Biochemist: An arginine on a helix of our target, the DNA/RNA-binding protein Alba, faces both the framework and CDR3 of a nanobody.

The target sequence is: MTSENSNKSNITEERNIIFIGTKPIMSYVSATLTQLSTRPSITIKARGKRITQAVDVSQMIVKRMDTVGYVISDVRISSDSLTSQDGKQRNVSNMEIDITKE

The starting nanobody is: QVQLVESGGGLVQAGGSLRLSCAASGSISDFILLGWYRQAPGKQRELVAAIFILGKIAYADSVKGRFTLSRDNAKNTVYLQMNSLKPEDTAVYYCNVLSDDDYWGQGTQVTVSS

A model of the two together, with the target as the first chain:
Amino acid sequence: MTSENSNKSNITEERNIIFIGTKPIMSYVSATLTQLSTRPSITIKARGKRITQAVDVSQMIVKRMDTVGYVISDVRISSDSLTSQDGKQRNVSNMEIDITKE
Amino acid sequence: QVQLVESGGGLVQAGGSLRLSCAASGSISDFILLGWYRQAPGKQRELVAAIFILGKIAYADSVKGRFTLSRDNAKNTVYLQMNSLKPEDTAVYYCNVLSDDDYWGQGTQVTVSS
Repeated sequence: MTSENSNKSNITEERNIIFIGTKPIMSYVSATLTQLSTRPSITIKARGKRITQAVDVSQMIVKRMDTVGYVISDVRISSDSLTSQDGKQRNVSNMEIDITKE
Repeated sequence: QVQLVESGGGLVQAGGSLRLSCAASGSISDFILLGWYRQAPGKQRELVAAIFILGKIAYADSVKGRFTLSRDNAKNTVYLQMNSLKPEDTAVYYCNVLSDDDYWGQGTQVTVSS
């Protein structure tokens, strides 16, 4: 095991990631809440046009649950250069949204 | 599919207690969240307490130690025991089940006088 030996002293950080795809938005809300039932945080990831859905999912959860301590704790954006099957380079936006119980 | 009926609200003096009940008419065994919201006049509806599908219970900080969420699966009923009530707890309390859909009761008024 490559990087795990460097952490043999104690603690392995685990994070669940929900990738936004083509399912209905409530499927992602349900999956995110299910993970938050056992974990202190979750990361929602999306690319391209799916970024709007990632924002929608995160807002539906945080607005429903802010009084019990769930917040958006970080938002990360980036852009990747990808080579399409036609050989052309395209830029694809990425977003990661962290929801954390404080 | 699921109908929720709240009861147990009313007038109570500060420091008093009330027990809210929420009877469900359909299956709630597949819930993702199950619990209580409240809405005071002129304010947004807010989560008071909820049970997650795997049994974790979360409480709003304003009610921790005073309110207790419980359920009776045989009666298909969710309870909110509210102790040490304060005037700021005055609101309409709504039962909620998030499952295949988002189900809400009609609400029950709780009024806490000083």

How do they meet?

Structural biologist: All structures and outcomes here are computed predictions, not measurements. Numbering runs sequentially along each chain, with no antibody scheme. That arginine, Arg64, hydrogen-bonds with the binder's Tyr37 and Asn96 and forms a salt bridge with its Asp102. Binder CDR1 lies against target Ser30, Leu33 and Met65, while CDR2 reaches target Ser37, Val68 and Tyr70.

Biochemist: Take Tyr59Asp in the binder's CDR2. Good idea or bad idea for binding?

Structural biologist: Neither, really. Predicted binding holds steady. Tyrosine grazes target Thr67 and Val68, and aspartate only Val68, so there is probably little to lose. Binder Lys56 gains a hydrogen bond to the backbone of target Leu36, but the starting design stays.

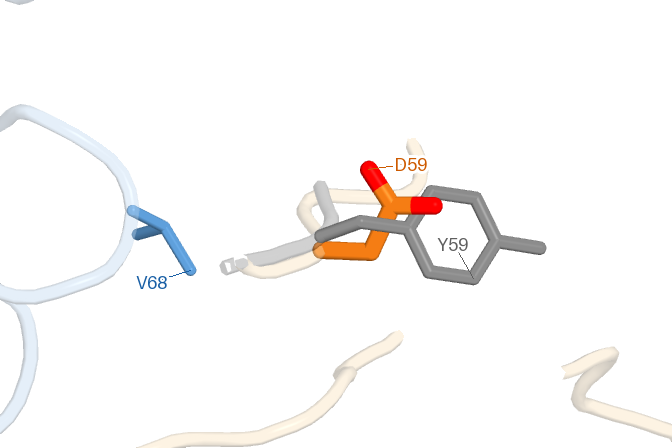
Tyr59Asp beside target Val68, with the old side chain gray, the new one orange and the target's residues blue. These views use one predicted model apiece and draw its polar contacts as dashes; the text follows the consensus of the predictions, so the two can differ.

Biochemist: Describe the binding consequence of Phe52Arg/Asp102Ser.

Structural biologist: Decline, and a large one, as predicted. Binder Phe52 rests against target Leu36, Ser37, Met65 and Tyr70, a largely nonpolar patch that may resist a charge, and serine cannot replace the salt bridge to target Arg64. The candidate has no reliable pose, and either edit could be responsible.

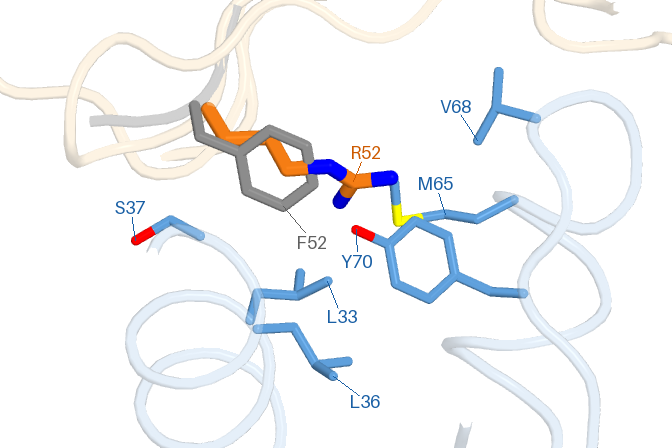
Phe52Arg laid onto the earlier pose, near target Leu36, Ser37, Met65 and Tyr70.

Biochemist: Is Ile32His, in CDR1, worse at binding than the best design so far?

Structural biologist: No, they're predicted to be comparable. Isoleucine contacts target Ser30 and Leu33, whereas histidine gives up Leu33 and hydrogen-bonds to Ser30. The polar gain may offset the lost packing. The edit isn't kept.

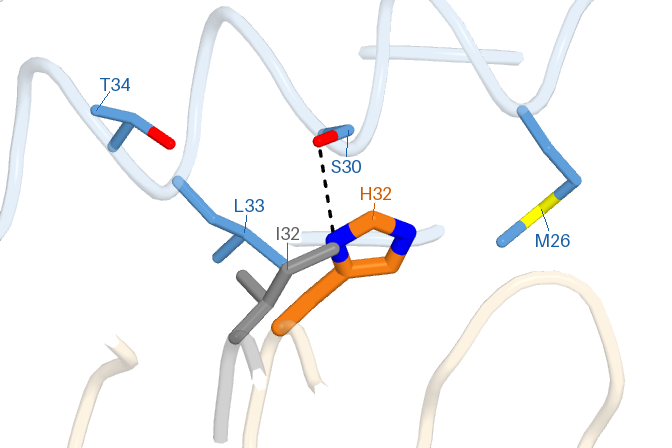
Ile32His with target Met26, Ser30, Leu33 and Thr34.

Biochemist: Is Ala58Val/Tyr59Asp an improvement or a regression?

Structural biologist: A predicted improvement, and both CDR2 edits carry forward. Tyr59Asp alone is neutral, which points to valine, perhaps because it fills the space against target Val68 better than alanine. Elsewhere, binder Lys56 gains the bond to target Leu36, binder Phe52 leaves target Tyr70, and binder Lys64 no longer sits near the like charge of target Lys101.

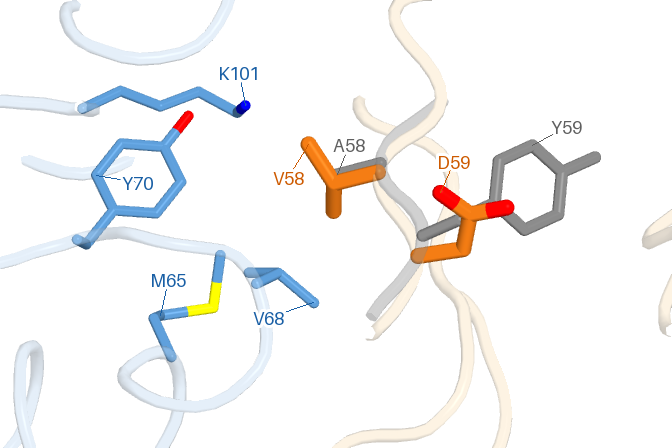
Ala58Val/Tyr59Asp with target Met65, Val68, Tyr70 and Lys101.

Biochemist: On that new design, is Lys56Phe a good idea or a bad one?

Structural biologist: A bad one; predicted binding drops sharply. This CDR2 lysine lies against target Ser37 and hydrogen-bonds to Tyr70 and the Leu36 backbone. Phenylalanine keeps the Ser37 contact but cannot donate either bond. New packing elsewhere, on target Thr34 and Met26, apparently doesn't compensate.

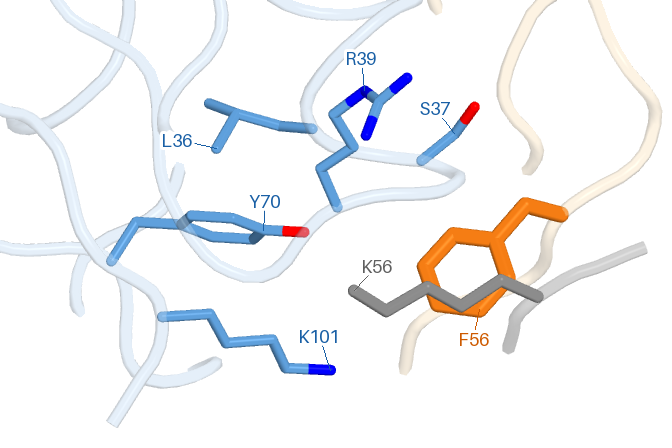
Lys56Phe with target Leu36, Ser37 and Tyr70.

Biochemist: A verdict on Lys56Gly/Asp59Ser?

Structural biologist: Decline, in the prediction. Glycine makes no lasting target contact, and serine only brushes target Thr67 and Val68. Losing the lysine's bonds is the likelier cause, though the edits aren't separated.

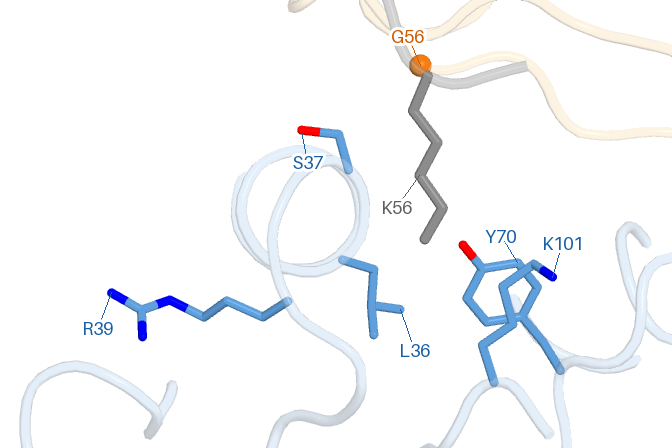
Lys56Gly with target Leu36, Ser37 and Tyr70.

Biochemist: Is Lys56Ile worse than the best design so far?

Structural biologist: Yes, it's predicted to be worse. Isoleucine hardly reaches target Ser37 and makes neither hydrogen bond. An aromatic ring, a branched chain and glycine all fall short, suggesting that lysine's reach and polar tip matter.

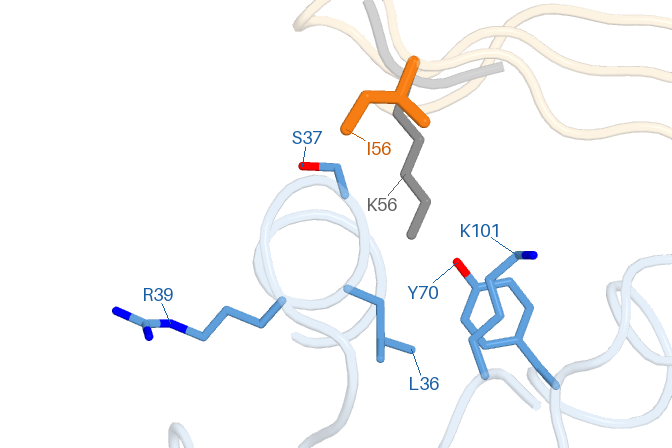
Lys56Ile with target Leu36, Ser37 and Tyr70.

Biochemist: Leu33Met/Leu98Ser in the binder: improvement or regression?

Structural biologist: A large predicted regression, with no dependable pose. The CDR1 leucine sits against target Met65, and the CDR3 leucine skims target Met26, Leu33 and Arg64. Changing both may disrupt a hydrophobic surface, but I can't divide the blame.

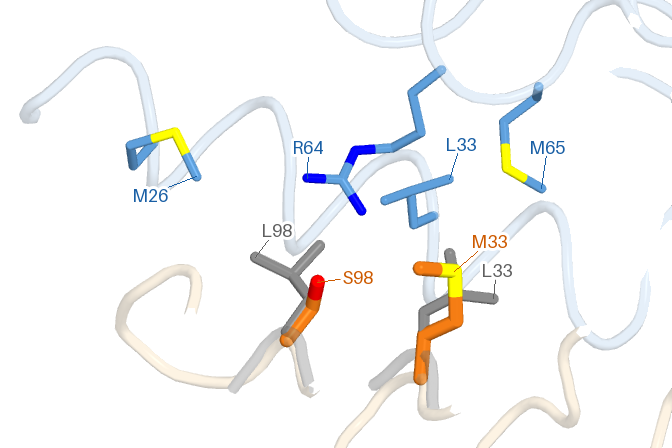
Leu33Met/Leu98Ser laid onto the earlier pose, near target Met26, Leu33, Arg64 and Met65.

Biochemist: Asn96Lys/Asp102Ser, both in CDR3: good idea or bad?

Structural biologist: Bad; computed binding falls steeply. Both original residues engage target Arg64. The edits remove a negative partner and put a positive charge nearby, so repulsion is plausible, although the candidate's placement is too uncertain to show it.

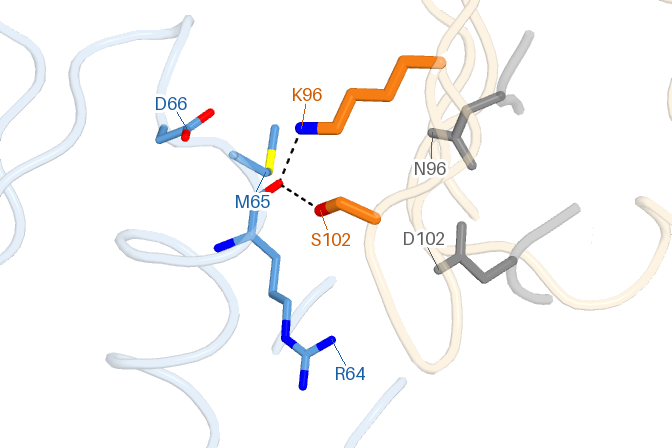
Asn96Lys/Asp102Ser with target Arg64, Met65 and Asp66.

Biochemist: Sum up binder Leu33Ile/Phe52Ser.

Structural biologist: Decline, predicted to be severe. Both original side chains press against target Met65. Serine removes most of one, and isoleucine moves the branch point of the other, which could leave that methionine poorly covered. Again, no trustworthy pose emerges.

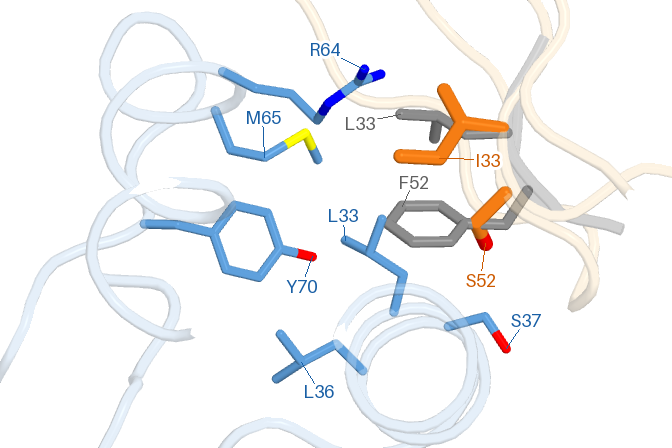
Leu33Ile/Phe52Ser laid onto the earlier pose, near target Leu33, Ser37 and Met65.

Biochemist: Does Leu98Val bind worse than the best design so far?

Structural biologist: No, their modelled binding is comparable. Valine exchanges leucine's glancing contacts for packing against target Leu33. Binder Phe52 also picks up target Leu36, and the backbone of binder Ser99 bonds to target Ser30. These additions bring no clear benefit, and leucine stays.

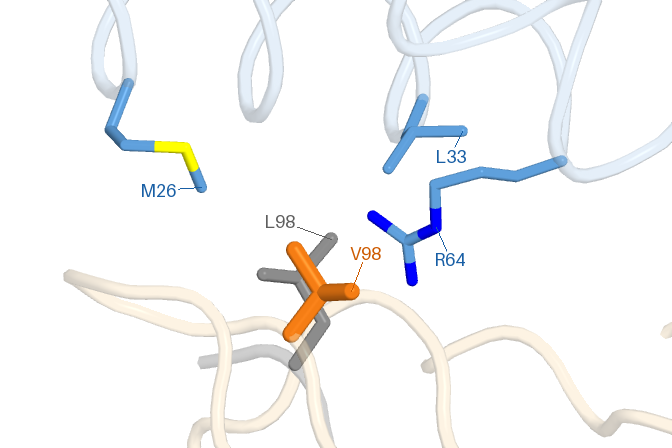
Leu98Val with target Met26, Leu33 and Arg64.

Biochemist: Is Phe52Ile an improvement or a regression?

Structural biologist: An improvement in predicted binding, and it is kept. Phenylalanine lies against target Leu33, Ser37 and Met65, whereas isoleucine just grazes Met65 and Tyr70, so local contacts don't explain the gain. A smaller hydrophobic residue may let neighboring loops settle differently: binder Ile32 moves from target Leu33 to Met26 and Val29, and binder Ile53 meets target Ser30. The gain comes despite lost hydrogen bonds from binder Tyr37 to the target Arg64 side chain and from binder Lys56 to target Leu36.

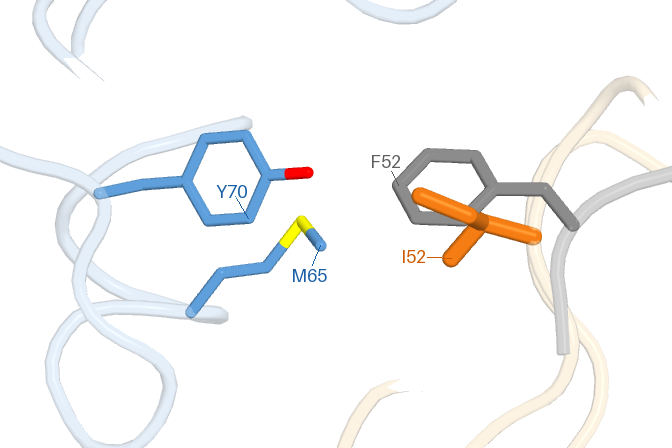
Phe52Ile, with the old binder laid onto the new pose, near target Met65 and Tyr70.

Biochemist: With that in place, is Leu98Ile a good idea or a bad one?

Structural biologist: A bad one; expected binding drops. Leucine now rests on target Met26 and Arg64. Isoleucine keeps both and adds Met60, and other contacts appear too, while binder Ile32 loses target Val29. The contacts offer no clear explanation.

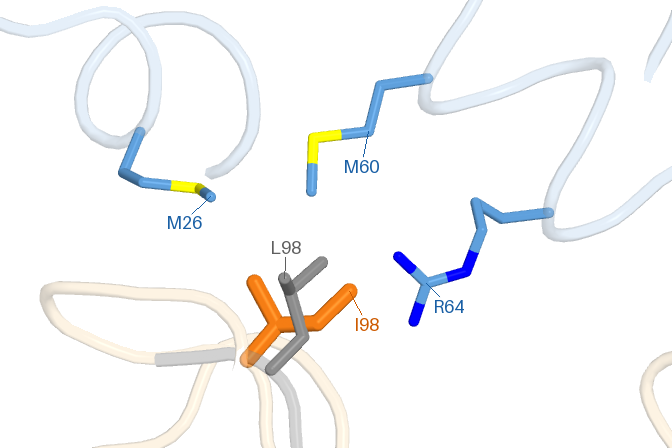
Leu98Ile with target Met26, Met60 and Arg64.

Biochemist: And Ile32His on this background?

Structural biologist: Decline, and the predicted drop is large. Histidine again hydrogen-bonds to target Ser30, but now it displaces an isoleucine that also covers target Met26 and Val29. Binder Ile53 loses target Ser30 as well. An edit that is neutral in the starting design probably costs more here because there is more nonpolar packing to lose.

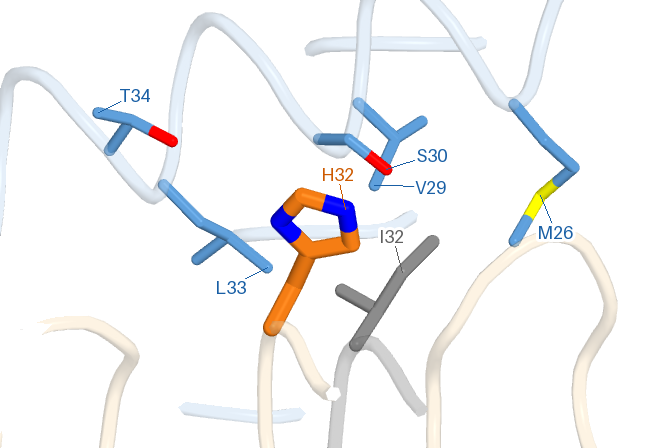
Ile32His with target Met26, Val29 and Ser30.

Biochemist: Is Ile52Phe/Ser99Gly worse than the best design so far?

Structural biologist: Yes, worse by prediction. Phenylalanine regains its old contacts and binder Lys56 its hydrogen bonds, but binder Ile32 leaves target Met26 and Val29, and binder Ile53 leaves target Ser30. That looks like the earlier gain undone. Binder position 99 only skims the target either way, though glycine's flexibility could contribute.

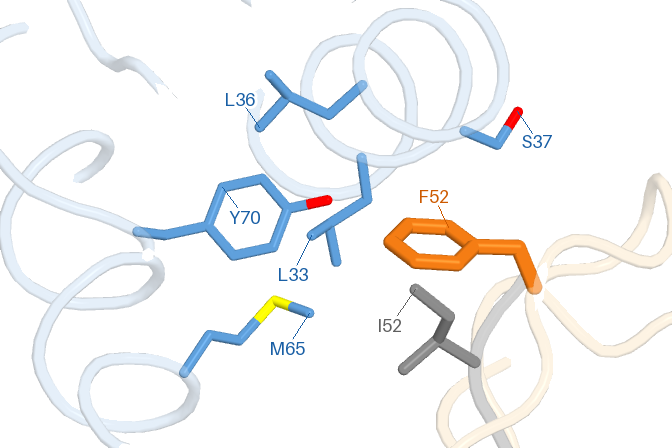
Ile52Phe with target Leu33, Ser37 and Met65.

Biochemist: Asn96Phe: improvement or regression?

Structural biologist: A major regression in modelled binding. Asparagine's hydrogen bond to target Arg64 disappears, the ring scarcely reaches target Met65, and the nanobody docks differently. A bulky nonpolar group seems a poor substitute for the amide.

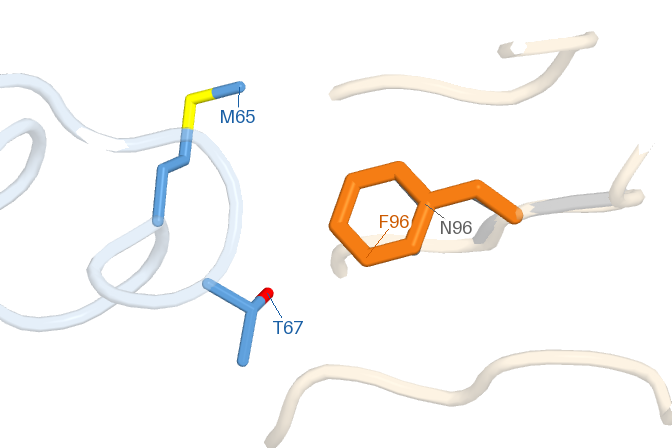
Asn96Phe, with the old binder laid onto the new pose, near target Met65 and Thr67.

Biochemist: Ile53Pro/Leu54Arg, in CDR2: good idea or bad?

Structural biologist: Good; predicted affinity rises, and both edits carry forward. Where isoleucine contacts target Ser30 and Thr34, proline sits against Leu33 and Thr34, and its backbone accepts a hydrogen bond from Ser37. Arginine lies against target Thr34, which leucine only brushes. Binder Ile52 gains target Ser37, while binder Ile32 loses target Val29. Proline may steady a useful loop shape, but neither edit can take sole credit.

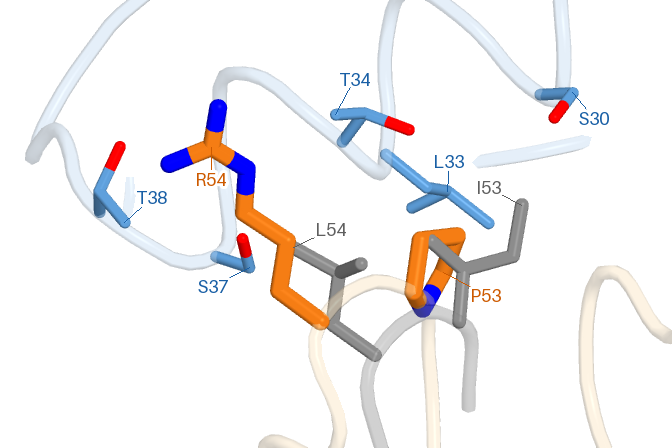
Ile53Pro/Leu54Arg with target Ser30, Leu33, Thr34 and Ser37.

Biochemist: Give me a word for Arg54Ser.

Structural biologist: Decline, according to the prediction. Serine gives up target Thr34 and hydrogen-bonds to Ser37, while binder Pro53 loses both its Thr34 contact and its own bond to Ser37. Despite new backbone bonds elsewhere, the long arginine seems to seat this loop better.

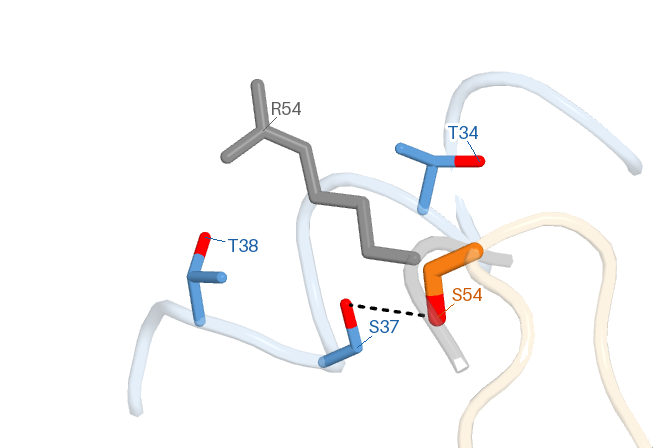
Arg54Ser with target Thr34, Ser37 and Thr38.

Biochemist: Is Val58Ile worse at binding than the best design so far?

Structural biologist: Yes, it's predicted to be far worse. Valine rests on target Val68, whereas isoleucine meets Met65 instead, and binder Pro53 loses its bond to target Ser37. With alanine apparently too small and isoleucine too large, this looks like a tight size preference.

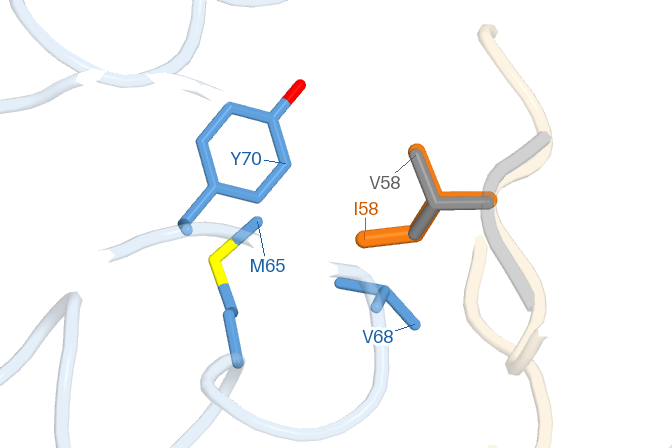
Val58Ile with target Met65, Val68 and Tyr70.

Biochemist: Which design comes out best overall?

Structural biologist: The one carrying Phe52Ile/Ile53Pro/Leu54Arg/Ala58Val/Tyr59Asp. It is predicted to bind far better than the start, with a confidently modelled interface.

Its sequence is: QVQLVESGGGLVQAGGSLRLSCAASGSISDFILLGWYRQAPGKQRELVAAIIPRGKIVDADSVKGRFTLSRDNAKNTVYLQMNSLKPEDTAVYYCNVLSDDDYWGQGTQVTVSS

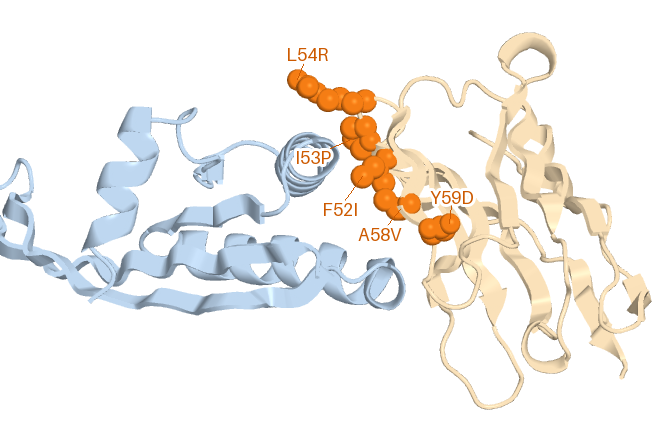
The final complex, with the target pale blue, the binder pale orange and side chains that differ from the start as orange spheres.

Biochemist: So what does this target want from a binder?

Structural biologist: The predictions favor polar partners for target Arg64, supplied by binder Tyr37, Asn96 and the acidic Asp102. Nearby they favor fitted hydrophobic side chains: binder Ile32 and Leu98 on target Met26, binder Leu33 and Leu47 on target Met65, and binder Val58 on target Val68. The framework also holds target Thr67, though no edit probes those contacts.

Along the target helix bearing Thr34 and Ser37, they favor a CDR2 with isoleucine at 52, the Pro53 and Arg54 pair, and lysine at 56, although that lysine's earlier hydrogen bonds are absent from the final model.

In the binder, they disfavor phenylalanine at 96, nonpolar replacements at 56, isoleucine at 58 or 98, serine at 54, and histidine at 32 once that position covers target Met26. Candidates that make position 52 polar or remove Asp102 also fare badly, though always alongside another edit. Throughout, fit seems to matter more to predicted binding than added contacts.